Scientist: The target is an MPN domain-containing protein from Chloroflexota, possibly just one domain of it, and the binder is an 88-residue minibinder.

Target: MLTIPKTLFDKMTRHLEAGYPYEACGILIGEVDDPIRPHDRRVHDVILVANAWDEVNERESQHNRYLISPDEYVKADREASKRGLDIVGVFHSHPDHPSQPSEMDRSQAWPGISYVIVSVCDGKVTTVQSWLLRSERDAFEEEPLVIGLAT

Starting binder: MPRRRESRGSRRAERREREALREFVKSLFRFERNAGFIAKHLRQADPHDFDISDLVESALESYAEALEPARRFIAAREEREREERRDR

Computed backbone of the complex, before any changes:
Amino acid sequence: MLTIPKTLFDKMTRHLEAGYPYEACGILIGEVDDPIRPHDRRVHDVILVANAWDEVNERESQHNRYLISPDEYVKADREASKRGLDIVGVFHSHPDHPSQPSEMDRSQAWPGISYVIVSVCDGKVTTVQSWLLRSERDAFEEEPLVIGLAT
Amino acid sequence: MPRRRESRGSRRAERREREALREFVKSLFRFERNAGFIAKHLRQADPHDFDISDLVESALESYAEALEPARRFIAAREEREREERRDR
């Protein structure tokens, strides 16, 4: 289960809407209930990043691809560590497509963190789902997403 | 009365072992995540397009951070085993 405060959820979704019609992305930092057998993750902060795919490939591929740069990942990892937190997830948008993971999403994922996928249709968020990669790396499984009422 | 507190001694040793294991596993997963991100980046991007030296250094830091928790876990497990033998 992934839990995110409402204010952070809105920060995430506004960033993803602003990226339409391109994929936008970011990093979730927070805490996990049990590092040996993690089940529940709580988001403490949302790190907004630019989609770095343009720096590697031509812009037209950002409609269905995203990349978090090494610099942004390192900044987020160090920020989390300094606060006694961890990277607990990443998020990205699917412009005009469902909030379900693609084969590209699966091939680029790793276990142990939440993958939040947000469908942004005609510039507006429509669905939000959270996914976990199985340890076999062969499939995602949906997890409950809980949006907190207050900060 | 240290010898007379066998049950408390075993429980304290078990708690220390469990705590050390949690710290080790947390540090190990951070290392695995950092290493995975390096591997993902190398597969998807031309390394020439990005400076990955800070990411490599961060992975080395997370590996080094795991070493002390690992030693504490091994030591705590050995202490728990000694306490259990004394309780028998």

What is the site like?

Colleague: It combines a helical stretch, including target P70, Y73, V74 and D77, with loops carrying P35, I36, L67, Q108 and W110. Two binder helices and their connecting loop cover it. All structures and binding changes here are predictions, not measurements.

Scientist: Take R22K+K40Q+H41Q+E68A. Binder R22 contacts target D33, D34 and P35, K40 meets Q108 and W110, H41 meets P70, and E68 has no steady partner. What happens?

Colleague: Predicted affinity is about level, so the starting design remains the parent, our best so far. The pose shifts: K22 loses its partners, Q40 keeps its own, and Q41 moves to target L67. New contacts elsewhere may offset the losses.

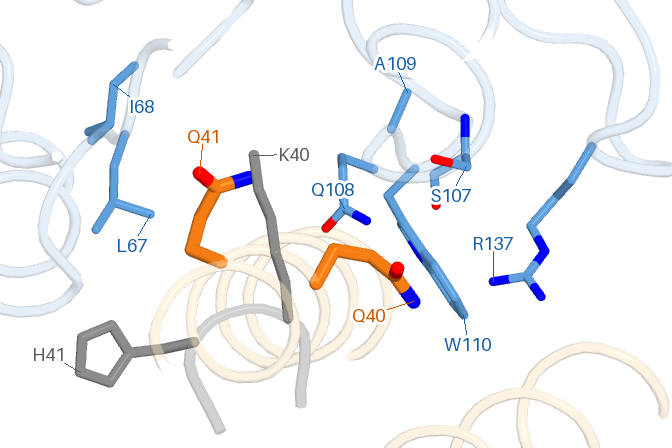
K40Q and H41Q near target L67, Q108 and W110, with old side chains gray, new ones orange and target residues blue. These views use one predicted model apiece and draw its polar contacts as dashes; some don't hold up in repeat predictions, and the text doesn't count them.

Scientist: What about R33I+E61W? Binder R33 hydrogen-bonds to target Y73, touches I87 and forms a salt bridge with D77, while E61 pairs with R78.

Colleague: This candidate is a poorer predicted binder, too uncertainly placed to read its contacts. Removing two salt bridges together may be the cost.

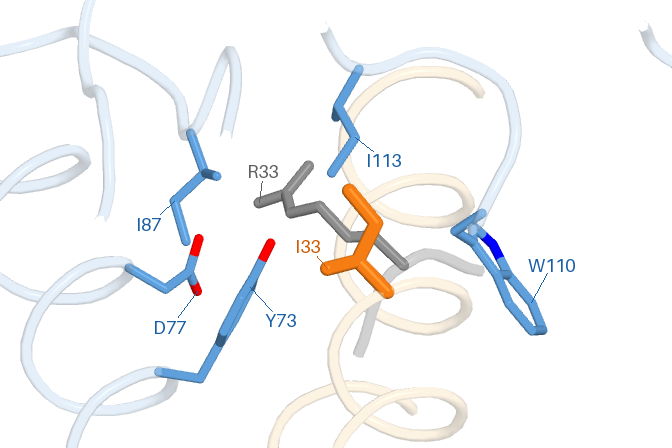
R33I beside target Y73, D77 and I87.

Scientist: And V25F+R33I, where binder V25 rests against target P35 and I36?

Colleague: The modelled interaction hardly changes, and the parent stays. F25 keeps both partners, while I33 reaches target I87 and I113. Hydrophobic contact can apparently stand in for the arginine's polar bonds, at least alongside F25.

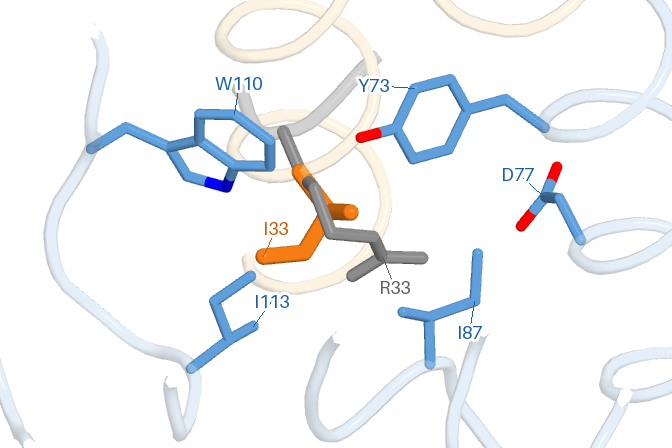
R33I with target Y73, I87 and I113.

Scientist: How does R22L+R33K+Q44E+E61M fare? Besides those three charged residues, it replaces binder Q44, which hydrogen-bonds to target Q108.

Colleague: Predicted affinity is lower, with no reliable placement. Lysine keeps the charge at 33, but the salt bridges from 22 and 61 become impossible, which may contribute.

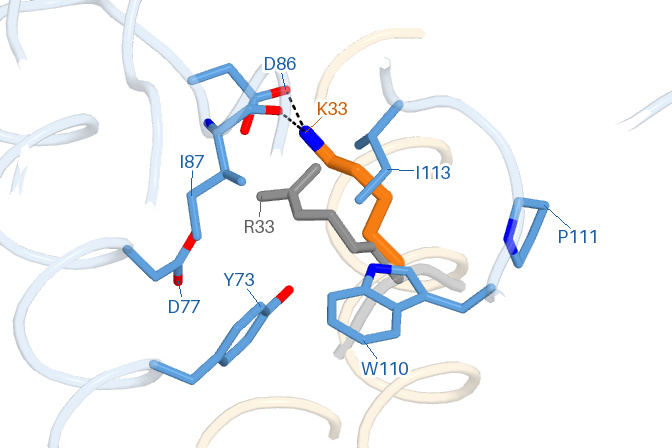
R33K near target Y73, D77 and D86.

Scientist: R22Y+R33A replaces the arginines facing target D34 and D77. What follows?

Colleague: It is predicted to destabilize the complex greatly, and no clear arrangement emerges. Both charges go, and alanine probably cannot supply the nonpolar contact that isoleucine offers.

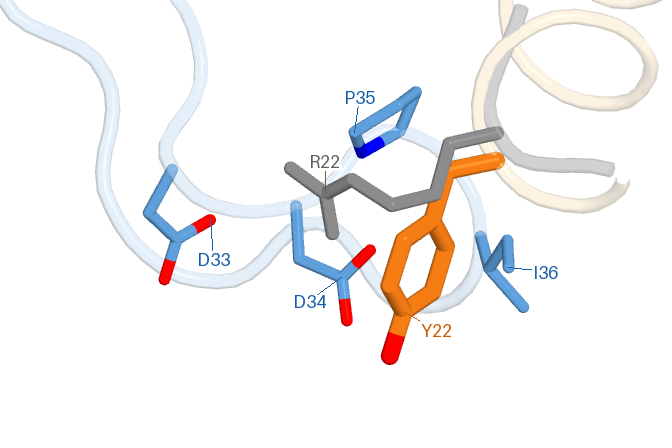
R22Y overlaid on the parent's pose, near target D33, D34 and P35.

Scientist: Consider R30V+R33L+D49T+L55A. Binder R30, like R33, pairs with target D77; D49 grazes E55 and V56; L55 covers P70, Y73 and V74.

Colleague: The modelled interaction gets weaker and the docking is uncertain. Plausibly, target D77 misses both positive partners, and alanine leaves the hydrophobic patch poorly covered.

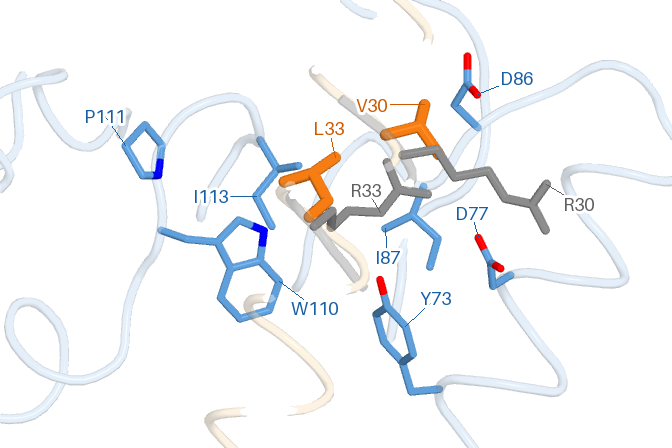
R33L and R30V on the parent's pose, by target Y73, D77 and I87.

Scientist: And F29M+R30D+F37L? Binder F29 has no lasting contact, R30 pairs with target D77, and F37 lies against I68, Y73 and W110.

Colleague: That is a much poorer predicted binder, without a dependable pose. Aspartate could repel target D77, and leucine offers less surface to the aromatic rings, though their effects cannot be separated.

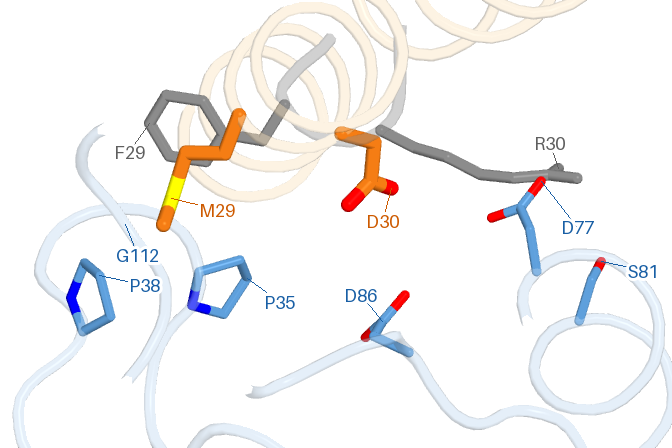
F29M and R30D superimposed on the parent's pose, near target D77, S81 and D86.

Scientist: What does N34R+F50R do? Binder N34 hydrogen-bonds to target Y73, and loop residue F50 touches A52, E55, V56, L67, S69 and P70.

Colleague: Predicted affinity is lower, and the model cannot settle the binder's position. A charged arginine seems ill suited to the largely nonpolar patch under F50, though N34R may share the blame.

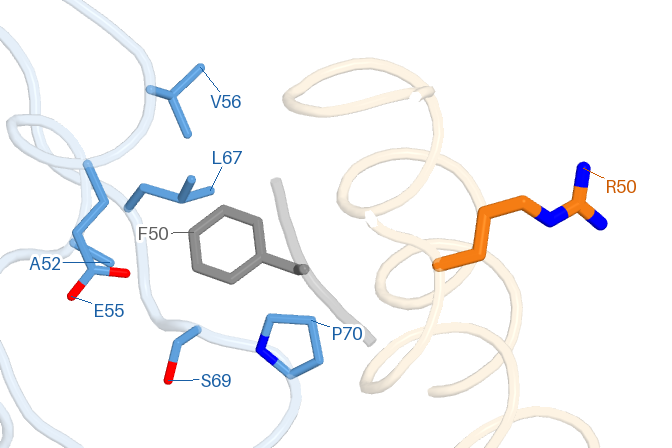
F50R placed on the parent's pose, among target V56, L67 and P70.

Scientist: Then F29W+F50S+L55N+E61K? That alters the unengaged F29, both binder residues flanking target P70 at 50 and 55, and the partner of target R78.

Colleague: It is predicted to destabilize the complex, leaving the geometry unresolved. Small polar side chains probably sacrifice hydrophobic burial, and lysine would face a like charge in R78.

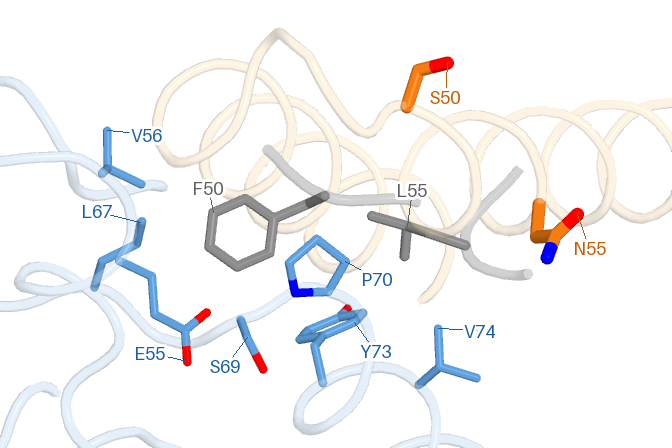
F50S and L55N overlaid on the parent's pose, around target L67, P70 and Y73.

Scientist: How about N34V+L55Y, where both original residues touch target Y73?

Colleague: The modelled interaction gets weaker, with no trustworthy contacts to inspect. Tyrosine may fit badly where leucine sits, and β-branched valine is less comfortable in a helix.

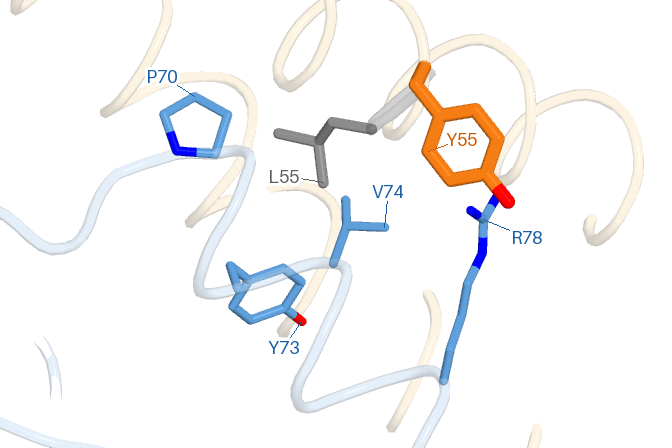
L55Y on the parent's pose, facing target P70, Y73 and V74.

Scientist: What of G36F+H41M+I52L? Binder G36 has no steady partner, H41 touches target P70, and I52 only brushes it.

Colleague: Predicted affinity is higher, and this candidate becomes the parent. F36 reaches target Q108, A109 and W110, M41 spans L67 and P70, and L52 settles against P70. Added nonpolar burial is the likely reason, although no single change can take the credit.

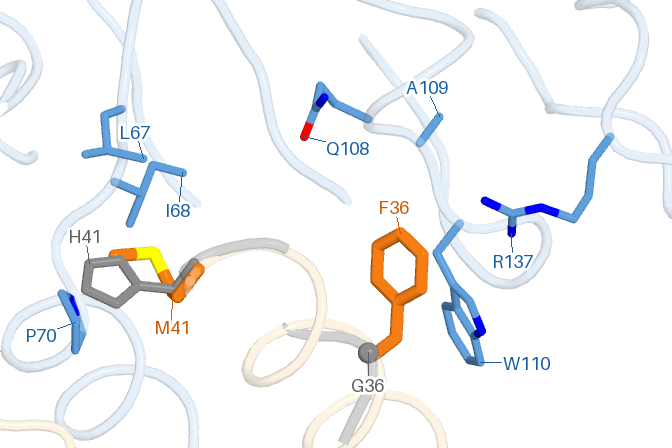
H41M and G36F with target L67, P70, A109 and W110.

Scientist: Now R22L+F50R? In this parent, binder R22 hydrogen-bonds to the backbone of target D33, and F50 contacts V56, L67, S69 and P70.

Colleague: Predicted affinity is far lower, and the binding mode is unclear. Arginine again replaces a ring on a nonpolar patch, a plausible cost alongside the lost hydrogen bond.

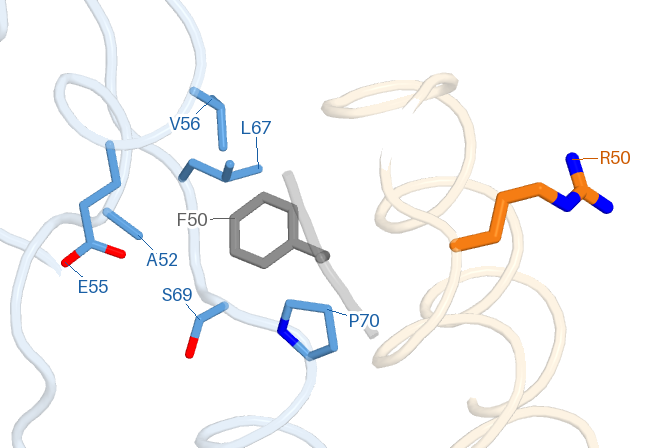
F50R superimposed on the parent's pose, near target V56, L67 and P70.

Scientist: And L21P+F29M+E32N+L55A? Binder L21 touches target I36, F29 now meets G112, E32 skims W110, and L55 covers Y73 and V74.

Colleague: The modelled interaction gets much weaker, and the placement is doubtful. Proline may disrupt the first helix, while alanine would shrink the second helix's hydrophobic contact.

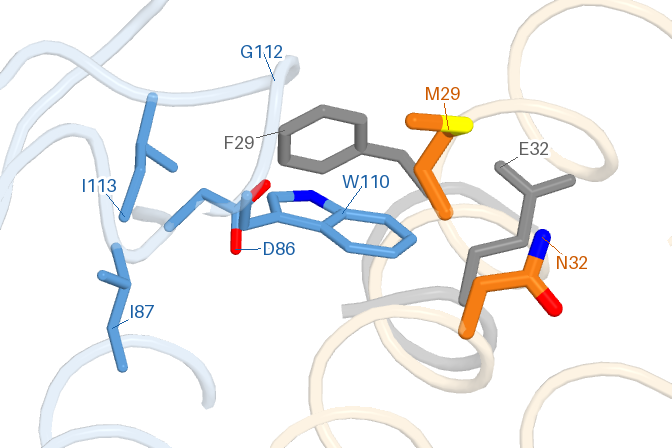
F29M and E32N near target W110, G112 and I113.

Scientist: What happens with F29Y+N34I+F50N? Binder F29 meets target G112, N34 now hydrogen-bonds to Y73 and D77, and F50 covers the V56 and L67 patch.

Colleague: It is a far poorer predicted binder, with no convincing pose. Asparagine probably cannot replace the broad ring at 50, and isoleucine may sit awkwardly at 34.

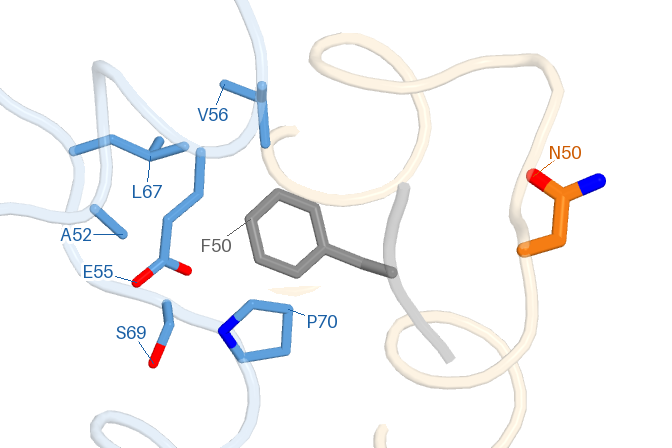
F50N laid onto the parent's pose, by target V56, L67 and P70.

Scientist: A45V+H48G alters two binder loop residues, neither in steady contact with the target. What is the result?

Colleague: It is predicted to stabilize the complex and becomes the parent. V45 reaches target V56, and F50 picks up E55. Valine probably extends the hydrophobic patch; G48 makes no steady contact but might help the loop turn.

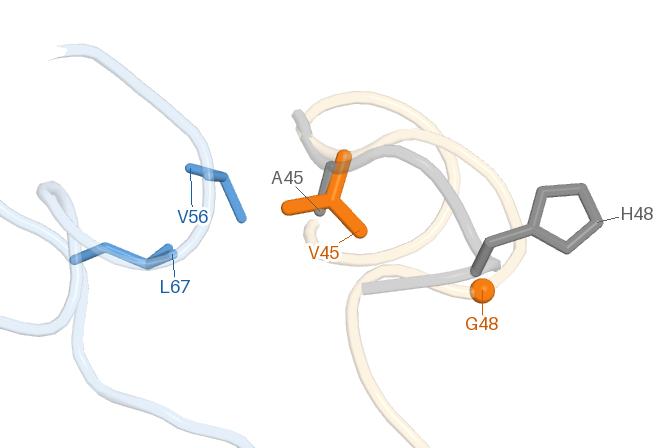
A45V and H48G near target V56 and L67.

Scientist: And R22H+N34A+K40Q+E65D? Binder R22 now pairs with target D34 and touches P35, N34 bonds to Y73 and D77, K40 lies along Q108 and W110, and E65 grazes S81.

Colleague: This is a better predicted binder, and all four changes carry forward. H22 lies against target P35 and I36, Q40 hydrogen-bonds to Q108, A34 only brushes Y73, and D65 has no steady partner. Binder R33 gains nonpolar contact with Y73, perhaps because alanine leaves room. The hydrogen bonds from N34 thus seem dispensable, and size may matter more there.

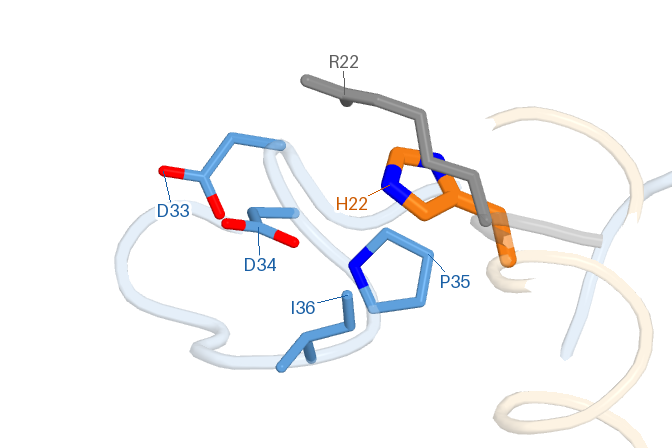
R22H beside target D34, P35 and I36.

Scientist: What about E32M+Q44M+E57Q? Binder E32 now touches target P111, Q44 hydrogen-bonds to Q108, and E57 only just reaches R78.

Colleague: Predicted affinity is essentially unchanged, so the parent stays. M32 loses P111, M44 trades the hydrogen bond for contact with target L67, and Q57 remains marginal. The gain and losses may cancel.

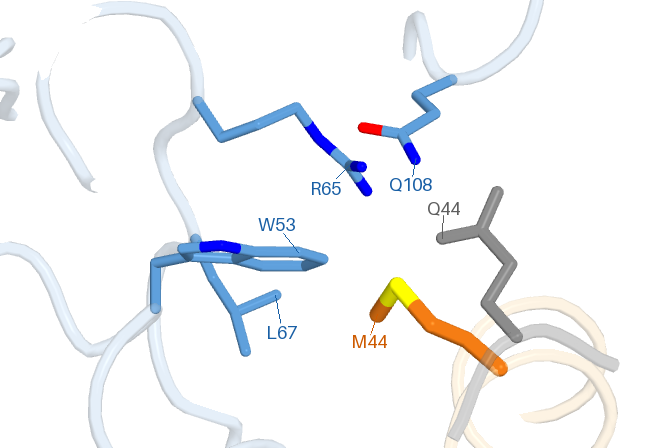
Q44M with target L67 and Q108.

Scientist: Which design is best overall?

Colleague: The one carrying R22H+N34A+G36F+K40Q+H41M+A45V+H48G+I52L+E65D. Its predicted affinity is far higher than at the start, and its interface is confidently modelled.

Final binder: MPRRRESRGSRRAERREREALHEFVKSLFRFERAAFFIAQMLRQVDPGDFDLSDLVESALESYADALEPARRFIAAREEREREERRDR

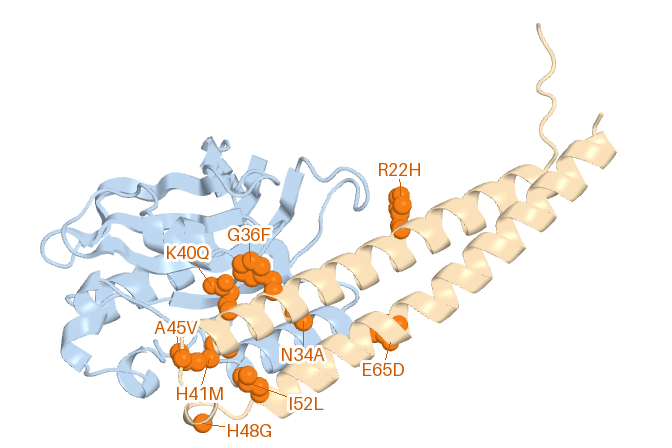
The final complex, target pale blue and binder pale orange, with side chains that differ from the start as orange spheres.

Scientist: So what does this target want?

Colleague: The predictions favor broad hydrophobic coverage. Binder F50, V45, M41, L52 and L55 cover the surface running from target V56 and L67 through P70 to V74. Aromatic F36 and F37 meet target W110, with F37 also against Y73, while L21, H22 and V25 cover the P35 and I36 loop.

Around these, they favor complementary polar groups: binder R30 and R33 facing target D77, E61 facing R78, and Q40 and Q44 hydrogen-bonding to Q108. Small alanine suits 34. Some swaps appear tolerated, including isoleucine at 33 alongside F25, and methionine at 44.

Every change comes with others, so individual lessons remain inferences. Still, the predictions argue against polar or charged residues at binder 50, replacing leucine at 55, arginine or β-branched residues at 34, proline in the first helix, and removing or reversing the charges at 30 and 61.